# Side-chain edits in an antibody Fv against a UrcA family protein

The target, a UrcA family protein from Pseudoalteromonas: MKKMIILIASVISIGYYLNAKASQSSFKKETEVKTFSDIYYKIETSSVSIDEIIIGATEFALTMCADRSYQEALGNTVQSCNHHFKMTKDRCASYLIKNSQRFYKDKTKVTLLTERFINCVS

The starting Fv: VH: QVQLVQSGAEVKKPGASVKVSCKASGYTFTKYAINWMRQAPGQGLEWMGWILPIFDLPTYADKFQGRVTFTLDTSISTAYMELSRLRSDDTAVYYCARGSPPDFPGFAPLDIWGQGTLVTVSS VL: DVVMTQSPLSLPVTLGQPASISCRSSQSSQGLFLGPVPHWYLQKPGQSPQLLIYLVSKRFSGVPDRFSGSGSGTDFTLKISRVEAEDVGVYYCMQTGEIRSTFGQGTKLEIK

Modelled complex:
Amino acid sequence: MKKMIILIASVISIGYYLNAKASQSSFKKETEVKTFSDIYYKIETSSVSIDEIIIGATEFALTMCADRSYQEALGNTVQSCNHHFKMTKDRCASYLIKNSQRFYKDKTKVTLLTERFINCVS
Amino acid sequence: QVQLVQSGAEVKKPGASVKVSCKASGYTFTKYAINWMRQAPGQGLEWMGWILPIFDLPTYADKFQGRVTFTLDTSISTAYMELSRLRSDDTAVYYCARGSPPDFPGFAPLDIWGQGTLVTVSS
Amino acid sequence: DVVMTQSPLSLPVTLGQPASISCRSSQSSQGLFLGPVPHWYLQKPGQSPQLLIYLVSKRFSGVPDRFSGSGSGTDFTLKISRVEAEDVGVYYCMQTGEIRSTFGQGTKLEIK
Repeated sequence: MKKMIILIASVISIGYYLNAKASQSSFKKETEVKTFSDIYYKIETSSVSIDEIIIGATEFALTMCADRSYQEALGNTVQSCNHHFKMTKDRCASYLIKNSQRFYKDKTKVTLLTERFINCVS
Repeated sequence: QVQLVQSGAEVKKPGASVKVSCKASGYTFTKYAINWMRQAPGQGLEWMGWILPIFDLPTYADKFQGRVTFTLDTSISTAYMELSRLRSDDTAVYYCARGSPPDFPGFAPLDIWGQGTLVTVSS
Repeated sequence: DVVMTQSPLSLPVTLGQPASISCRSSQSSQGLFLGPVPHWYLQKPGQSPQLLIYLVSKRFSGVPDRFSGSGSGTDFTLKISRVEAEDVGVYYCMQTGEIRSTFGQGTKLEIK
């Protein structure tokens, strides 16, 4: 009870400071993860789930497959890349989920997990 | 007008350190990797490594591991390369360059280059 | 690391004649997402390098169509169909496979 009253007063002061900081910058809100980059924006203010990491890594892989110039340089086609990814993605996602935590705040670990997924689907 | 502007020439003694800056303008700095290269007089280009602003994680060529450090100041869109324990064979022009496209720059060509920074190491 | 070997290292050419520069990688591509994927740069005298060809064969914006790239596996080639005076400089291939990049030794093109 007494500590809660003191905490409320401290939260009001912190809230004023954070609101002033937010006015100086565009937006500091949690990001819905749709792309690979969204993971790294979200992790600056929150944690990311293993499911969100896989969503971003999937978007990255599909973007790489859709880049015709890149796939041709590797000796592939967009269609062969998409087919191989479709055939492997679920197994590789399940492997990652089984061998990881549910949430991460560490950019290094998120990068390693993304690399592990990309290596698996390759 | 996308460009990378580097700091001026430097003269250093063996055993010292040098810090070269690379200021970006005309694009979203945090979306593109910065690569560092050097070129000794009369020699070819040598890749030193890269840093991804969004990951804040550098990758260094094996030759420079332990002597080079890449850092960023995103508030002023600037990358830094610091090379320590300088030797006379570190005399070179040092370049920064942007990797493009933005999504995973480890595979990217270097589309925009800085003007180069001469570092001379002499006793 | 992947080694990129250029040939020749010195290339004197008569104006208006074709030129060809070879680049060979020590490894071929691995899997669907990892290289080597060569890019080509020109460093004109006294200038910073500039991108010419990316992803083996794609011309960068503003690069004349007399420049072309080709190749697969470990063998890659830059061709200039008709050499002009402004083409003088040192040509570098660079690969970006496995997130670590390496340059070839360079090929100095000059007018004889």

The site was mostly helical. The starting light chain lay against Ala61, Met64, Tyr70, Ala73 and their neighbours, while the heavy chain reached Tyr40, Phe60, Met64 and Tyr70. Binder residues are labelled VH or VL, unlabelled residues are the target's, and numbering is sequential along each chain.

Nothing here was measured: all structures were predicted, and each edit's effect was inferred from the modelled interface. Each mutant was built on, and compared with, the best design so far, which we will call the reference.

Mutant 1. We began with VL I99Y in CDR-L3, where the isoleucine had no lasting contact. The modelled complex appeared about as stable as the reference, which was retained. The pose shifted, but the tyrosine found no steady partner either.

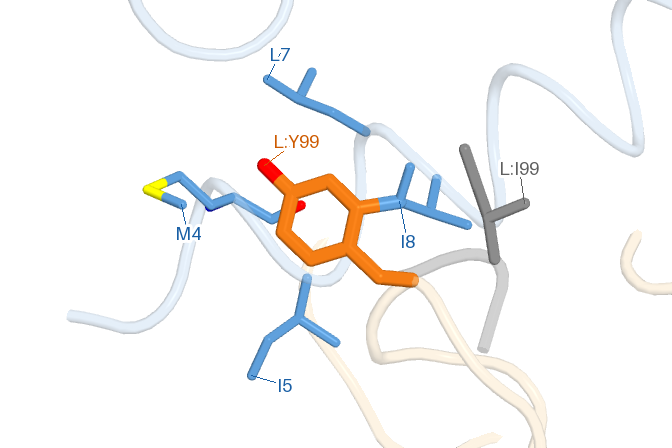
VL I99Y near Met4, Ile5, Leu7 and Ile8, with the old binder overlaid on the new pose, the old side chain gray, the new one orange and target residues blue. Each close-up shows one of several predicted models, with close polar atoms joined by dashes; the description keeps to bonds found in a majority of the models.

Mutant 2. VL F33R replaced a CDR-L1 ring that touched Ala61, Met64, Cys65, Cys81 and Ile118, at a position with a backbone hydrogen bond to Tyr70. The predicted hold loosened, and the edit was dropped. The binder could not be placed reliably; presumably this nonpolar pocket suited a charge poorly.

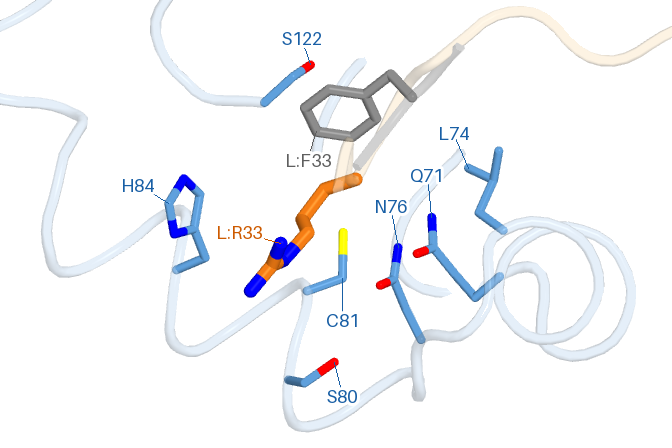
VL F33R with Gln71, Asn76, Cys81 and His84.

Mutant 3. VL F33S put serine in place of the same pocket-filling ring. Predicted affinity was lower, so phenylalanine stayed. Again the pose was uncertain. Since both a long charged residue and a small polar one fell short, the lost hydrophobic packing probably mattered.

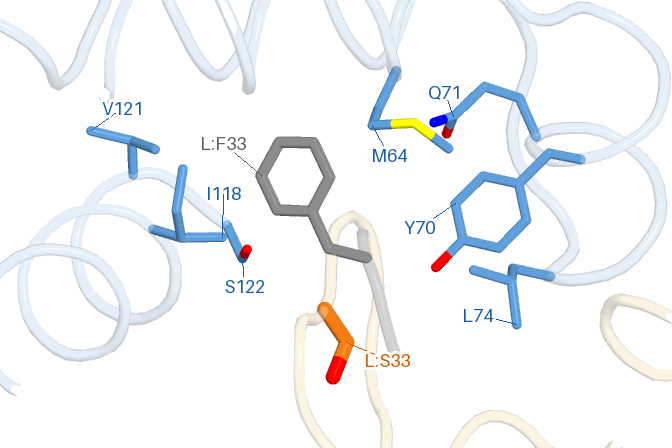
VL F33S with Met64, Tyr70 and Ile118.

Mutant 4. Next came VH P101K + VL L34F. The CDR-H3 proline had no steady contact, and the CDR-L1 leucine only grazed Tyr70, Leu74 and Asn119. The prediction was a gain of affinity, making this the reference. In a shifted pose, VH Lys101 formed a salt bridge with Asp67, and VL Phe34 rested on Ile118. Either charge pairing or the larger nonpolar surface could have helped.

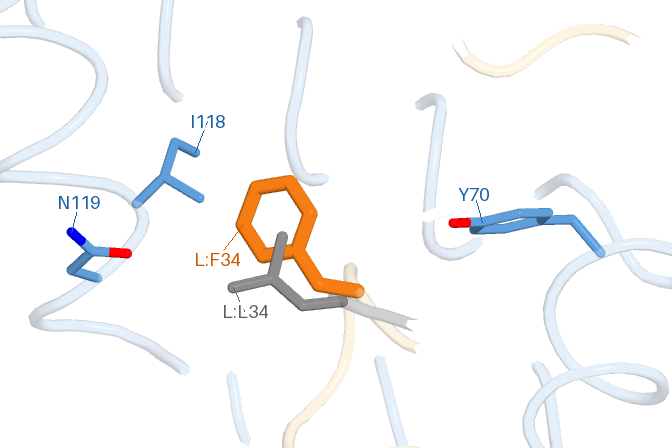
VL L34F with Tyr70, Ile118 and Asn119.

Mutant 5. VL S29Y + V37W enlarged two CDR-L1 residues. The serine had touched Leu74 and hydrogen-bonded to its backbone; the valine had met Tyr70, Ala73 and Leu74. The modelled complex appeared far less stable, and the pair was discarded. VL Tyr29 touched Leu74 without the bond, VL Trp37 had no steady partner, and CDR-L2 lost contacts with Ser69 and Ala73. The combined bulk may have forced this change of pose.

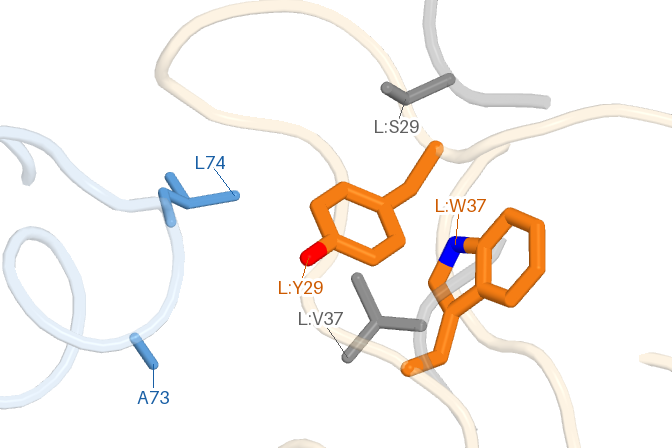
VL S29Y + V37W with Ala73 and Leu74, the old binder overlaid on the new pose.

Mutant 6. VL K58F changed a CDR-L2 lysine lying against Ser69. The predicted hold was essentially unchanged, and lysine stayed. The ring met the same serine, which probably offered little nonpolar surface to bury.

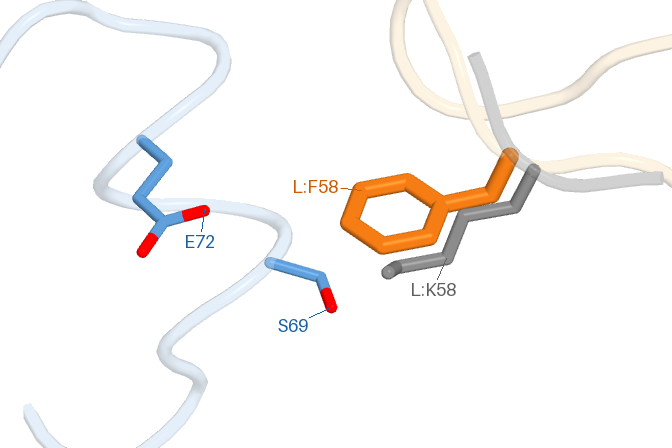
VL K58F with Ser69 and Glu72.

Mutant 7. Nearby, VL V56M lengthened a side chain touching Ala73. Computed affinity was about the same, and the reference stood. Methionine also reached only Ala73, so its length apparently added nothing.

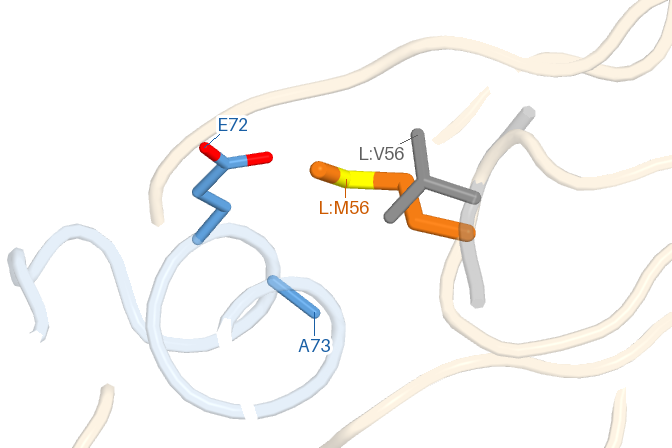
VL V56M with Glu72 and Ala73.

Mutant 8. In CDR-L1, VL G35L + V37I altered a glycine that brushed Leu74 and the valine on Tyr70, Ala73 and Leu74. A loss of affinity was predicted, and neither edit was kept. VL Leu35 met Leu74 and VL Ile37 kept the valine's partners, but other light-chain contacts went, including a backbone hydrogen bond between VL Leu32 and Gln71. Perhaps the loop accommodated the extra bulk poorly.

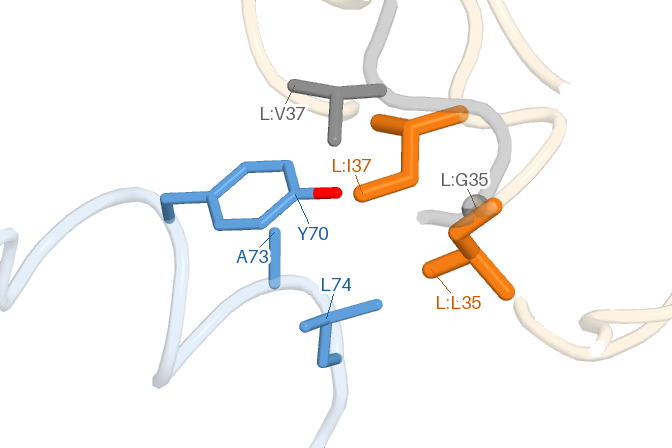
VL G35L + V37I with Tyr70, Ala73 and Leu74.

Mutant 9. VH F55Q removed a CDR-H2 ring lying on Phe36 and Tyr40. The modelled complex appeared more stable and became the reference. Glutamine stayed against Tyr40 and hydrogen-bonded to it, while VH Ile54 gained contact with Ser37. An amide probably suited this partly polar surface better.

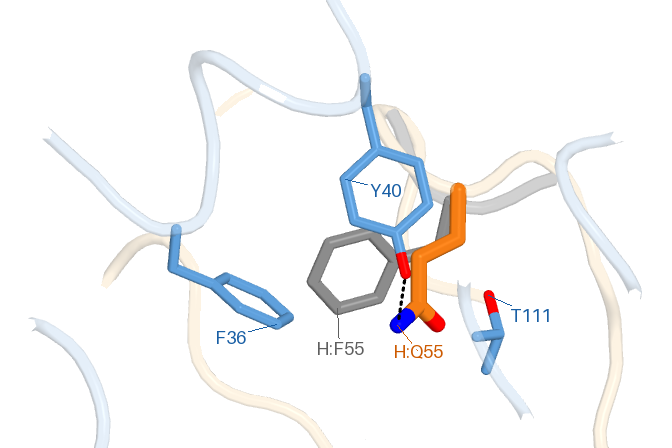
VH F55Q with Phe36, Tyr40 and Thr111.

Mutant 10. Next door, VH I54W replaced an isoleucine that touched Ser37, Tyr40 and Tyr41 and had a backbone hydrogen bond to Lys107. The predicted hold loosened greatly, so isoleucine stayed. Tryptophan kept only the two tyrosines, and VH Gln55 lost its bond to Tyr40, suggesting that the large ring disturbed the loop's fit.

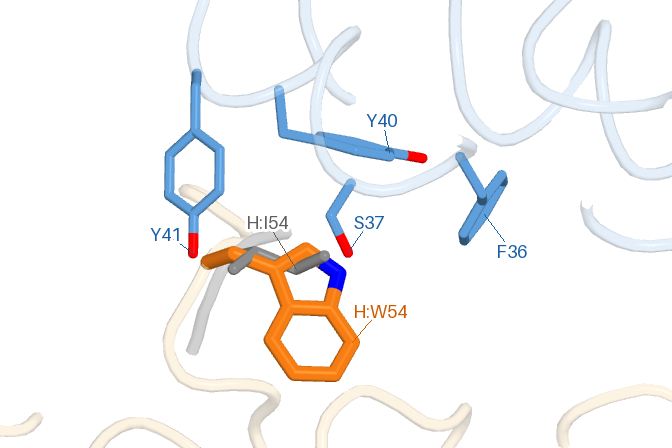
VH I54W with Phe36, Ser37, Tyr40 and Tyr41.

Mutant 11. VL E98F exchanged a CDR-L3 glutamate that had no regular partner. The prediction was a large gain of affinity, and the edit was carried forward. The ring settled against Phe36, Phe60, Thr114 and Glu115. As the pose shifted, VH Gln55 and VH Leu57 engaged Lys107, while VH Ile54 gave up contacts. Covering the aromatic patch likely helped, as may removing a negative charge near Glu115.

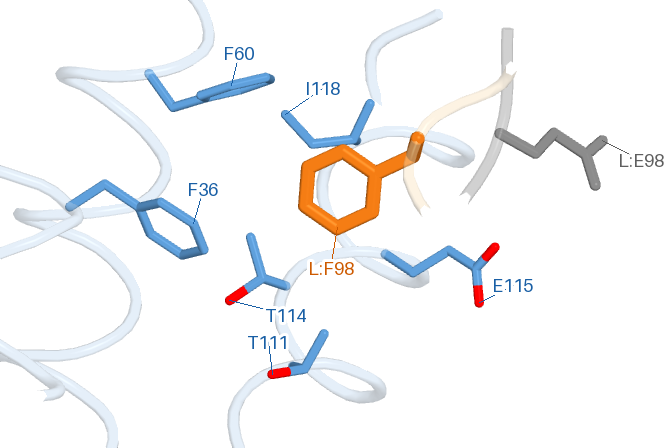
VL E98F with Phe36, Phe60, Thr114 and Glu115, the old binder overlaid on the new pose.

Mutant 12. VH I54W + F104Y changed the isoleucine, now touching only Tyr41, and a CDR-H3 ring on Phe36, Phe60 and Thr111. The modelled complex appeared less stable, and the reference stood. VH Trp54 made a backbone hydrogen bond to Tyr41. VH Tyr104 moved to Met64 and Asp67, hydrogen-bonding to the latter, and VH Phe107 lost Phe60, Met64 and Tyr70. The new polar bonds apparently did not repay the lost packing, though neither edit could be singled out.

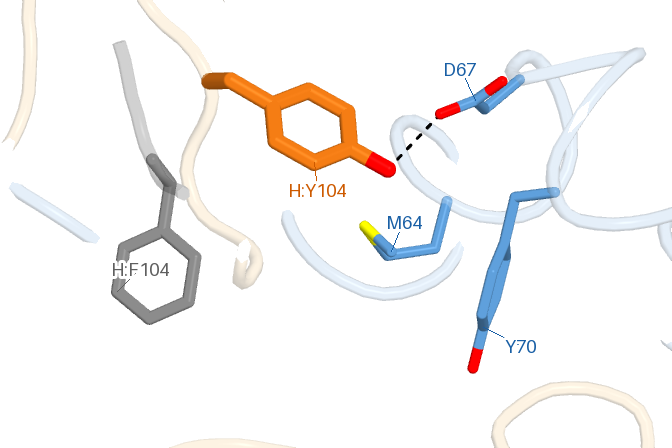
VH F104Y with Met64, Asp67 and Tyr70, the old binder overlaid on the new pose.

Mutant 13. VL F34I replaced a ring that by now occupied the pocket where VL Phe33 had started. It touched Ala61, Met64, Cys65, Cys81, Phe85, Ile118, Val121 and Ser122. The predicted hold loosened sharply, and the edit was dropped. Isoleucine retained only Ile118 and a backbone hydrogen bond to Ser122, probably being too short to fill the cavity.

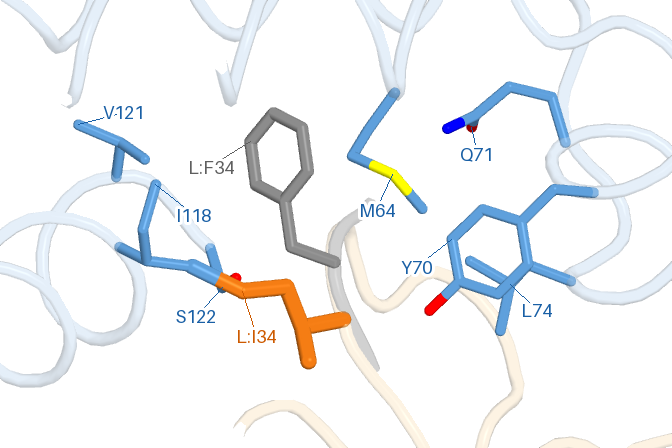
VL F34I with Met64, Ile118, Val121 and Ser122.

Mutant 14. VL I99A trimmed the CDR-L3 isoleucine, which had come to rest on Glu115. Expected affinity was lower, so isoleucine remained. Alanine scarcely reached Glu115, and although VH Ile54 gained contacts, VH Gln55 lost its bond to Lys107 and VH Phe104 left Phe36. The larger side chain may have braced this pose.

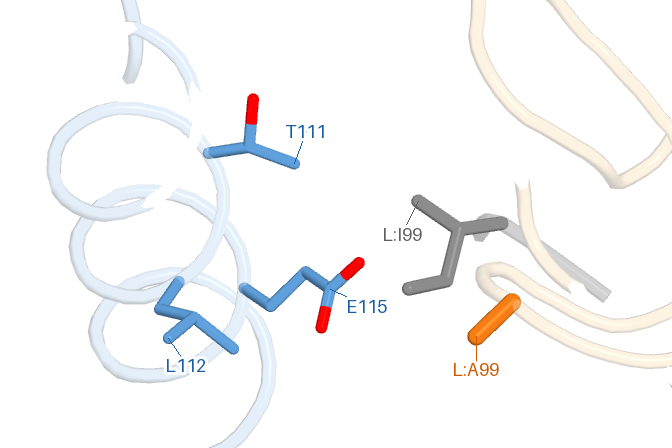
VL I99A with Thr111, Leu112 and Glu115.

Mutant 15. VL F98Y added a hydroxyl to the ring on Phe36, Phe60, Thr114 and Glu115. A loss of affinity was predicted, and phenylalanine stayed. Tyrosine kept the same partners, but the pose shifted and VH Phe104 lost Phe36. The contacts explained little; burying the hydroxyl may have been costly.

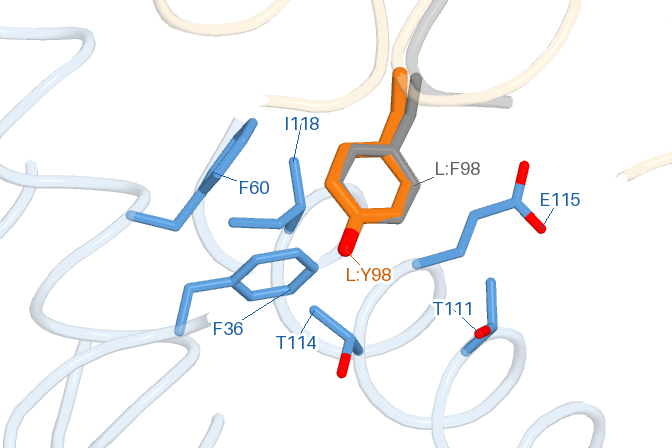
VL F98Y with Phe36, Phe60, Thr114 and Glu115.

Mutant 16. VL F34M + R100S changed the pocket ring and a CDR-L3 arginine that skimmed Glu115. The modelled complex appeared far less stable, and both edits were discarded. VL Met34 reached only Ile118, VL Ser100 had no steady contact, and VL Phe33 changed partners. Poorer pocket filling was a plausible cause, as with isoleucine, but the arginine's removal could have contributed.

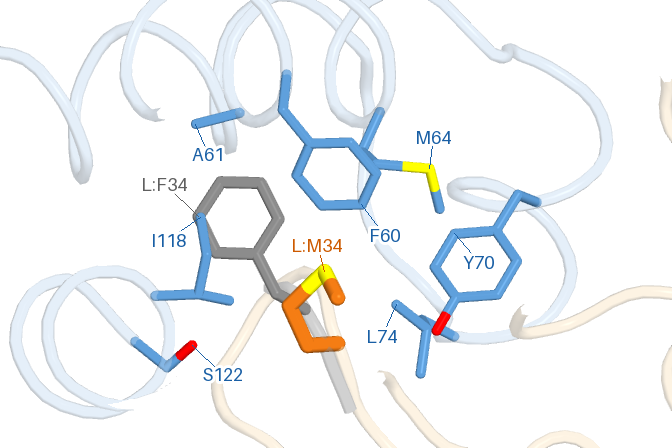
VL F34M with Ala61, Met64, Ile118 and Ser122.

Mutant 17. VL V37I, on its own, extended the valine touching Tyr70 and Leu74. The predicted hold was about the same, and valine stayed. Isoleucine added Ala73 to no evident benefit. This tolerance suggested that VL G35L had been the costly edit in mutant 8, although the reference had since changed.

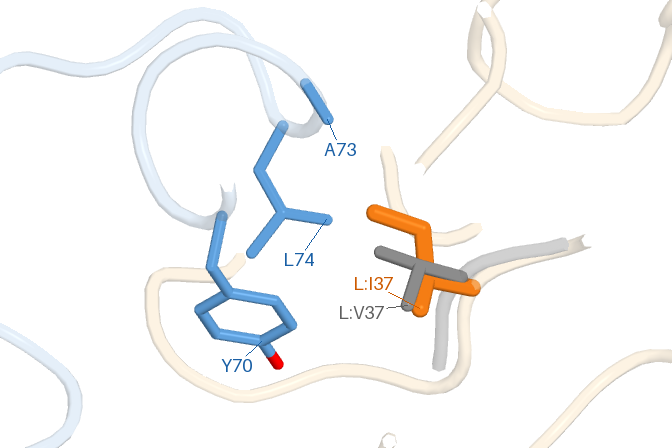
VL V37I with Tyr70, Ala73 and Leu74.

The best design was therefore mutant 11, carrying VH P101K + F55Q and VL L34F + E98F. Its interface was modelled with confidence, and it was predicted to bind far better than the start.

Its sequence: VH: QVQLVQSGAEVKKPGASVKVSCKASGYTFTKYAINWMRQAPGQGLEWMGWILPIQDLPTYADKFQGRVTFTLDTSISTAYMELSRLRSDDTAVYYCARGSKPDFPGFAPLDIWGQGTLVTVSS VL: DVVMTQSPLSLPVTLGQPASISCRSSQSSQGLFFGPVPHWYLQKPGQSPQLLIYLVSKRFSGVPDRFSGSGSGTDFTLKISRVEAEDVGVYYCMQTGFIRSTFGQGTKLEIK

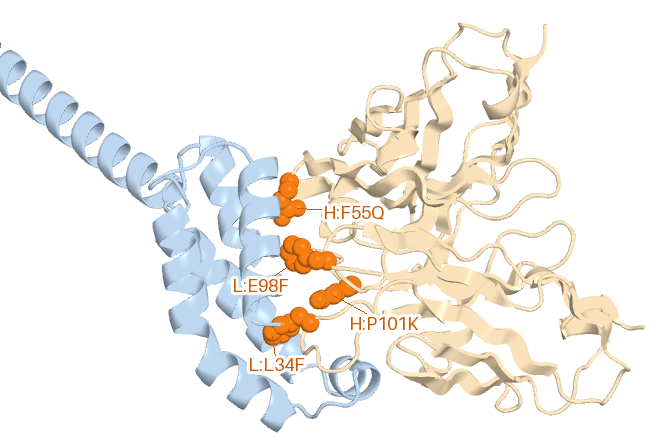
The final complex, with the target pale blue, the binder pale orange and side chains that differ from the start as orange spheres.

So what did this target want? The predictions favored phenylalanine at VL 34, in the pocket around Met64, Cys81 and Ile118, and at VL 98, against Phe36 and Phe60. They also favored keeping VL Phe33, and the rings of VH Phe104 and VH Phe107 extended the nonpolar contact. Around this core, they preferred glutamine at VH 55 beside Tyr40, and isoleucine at VH 54 and VL 99. VH Lys101 was carried along but never tested alone.

The changes to avoid, on these predictions, were arginine or serine at VL 33, a nonaromatic residue at VL 34, a hydroxyl on VL Phe98, truncation at VL 99 and tryptophan at VH 54. Paired enlargements involving VL 29, 35 and 37 also fared poorly, whereas methionine at VL 56, phenylalanine at VL 58 and isoleucine alone at VL 37 made little predicted difference.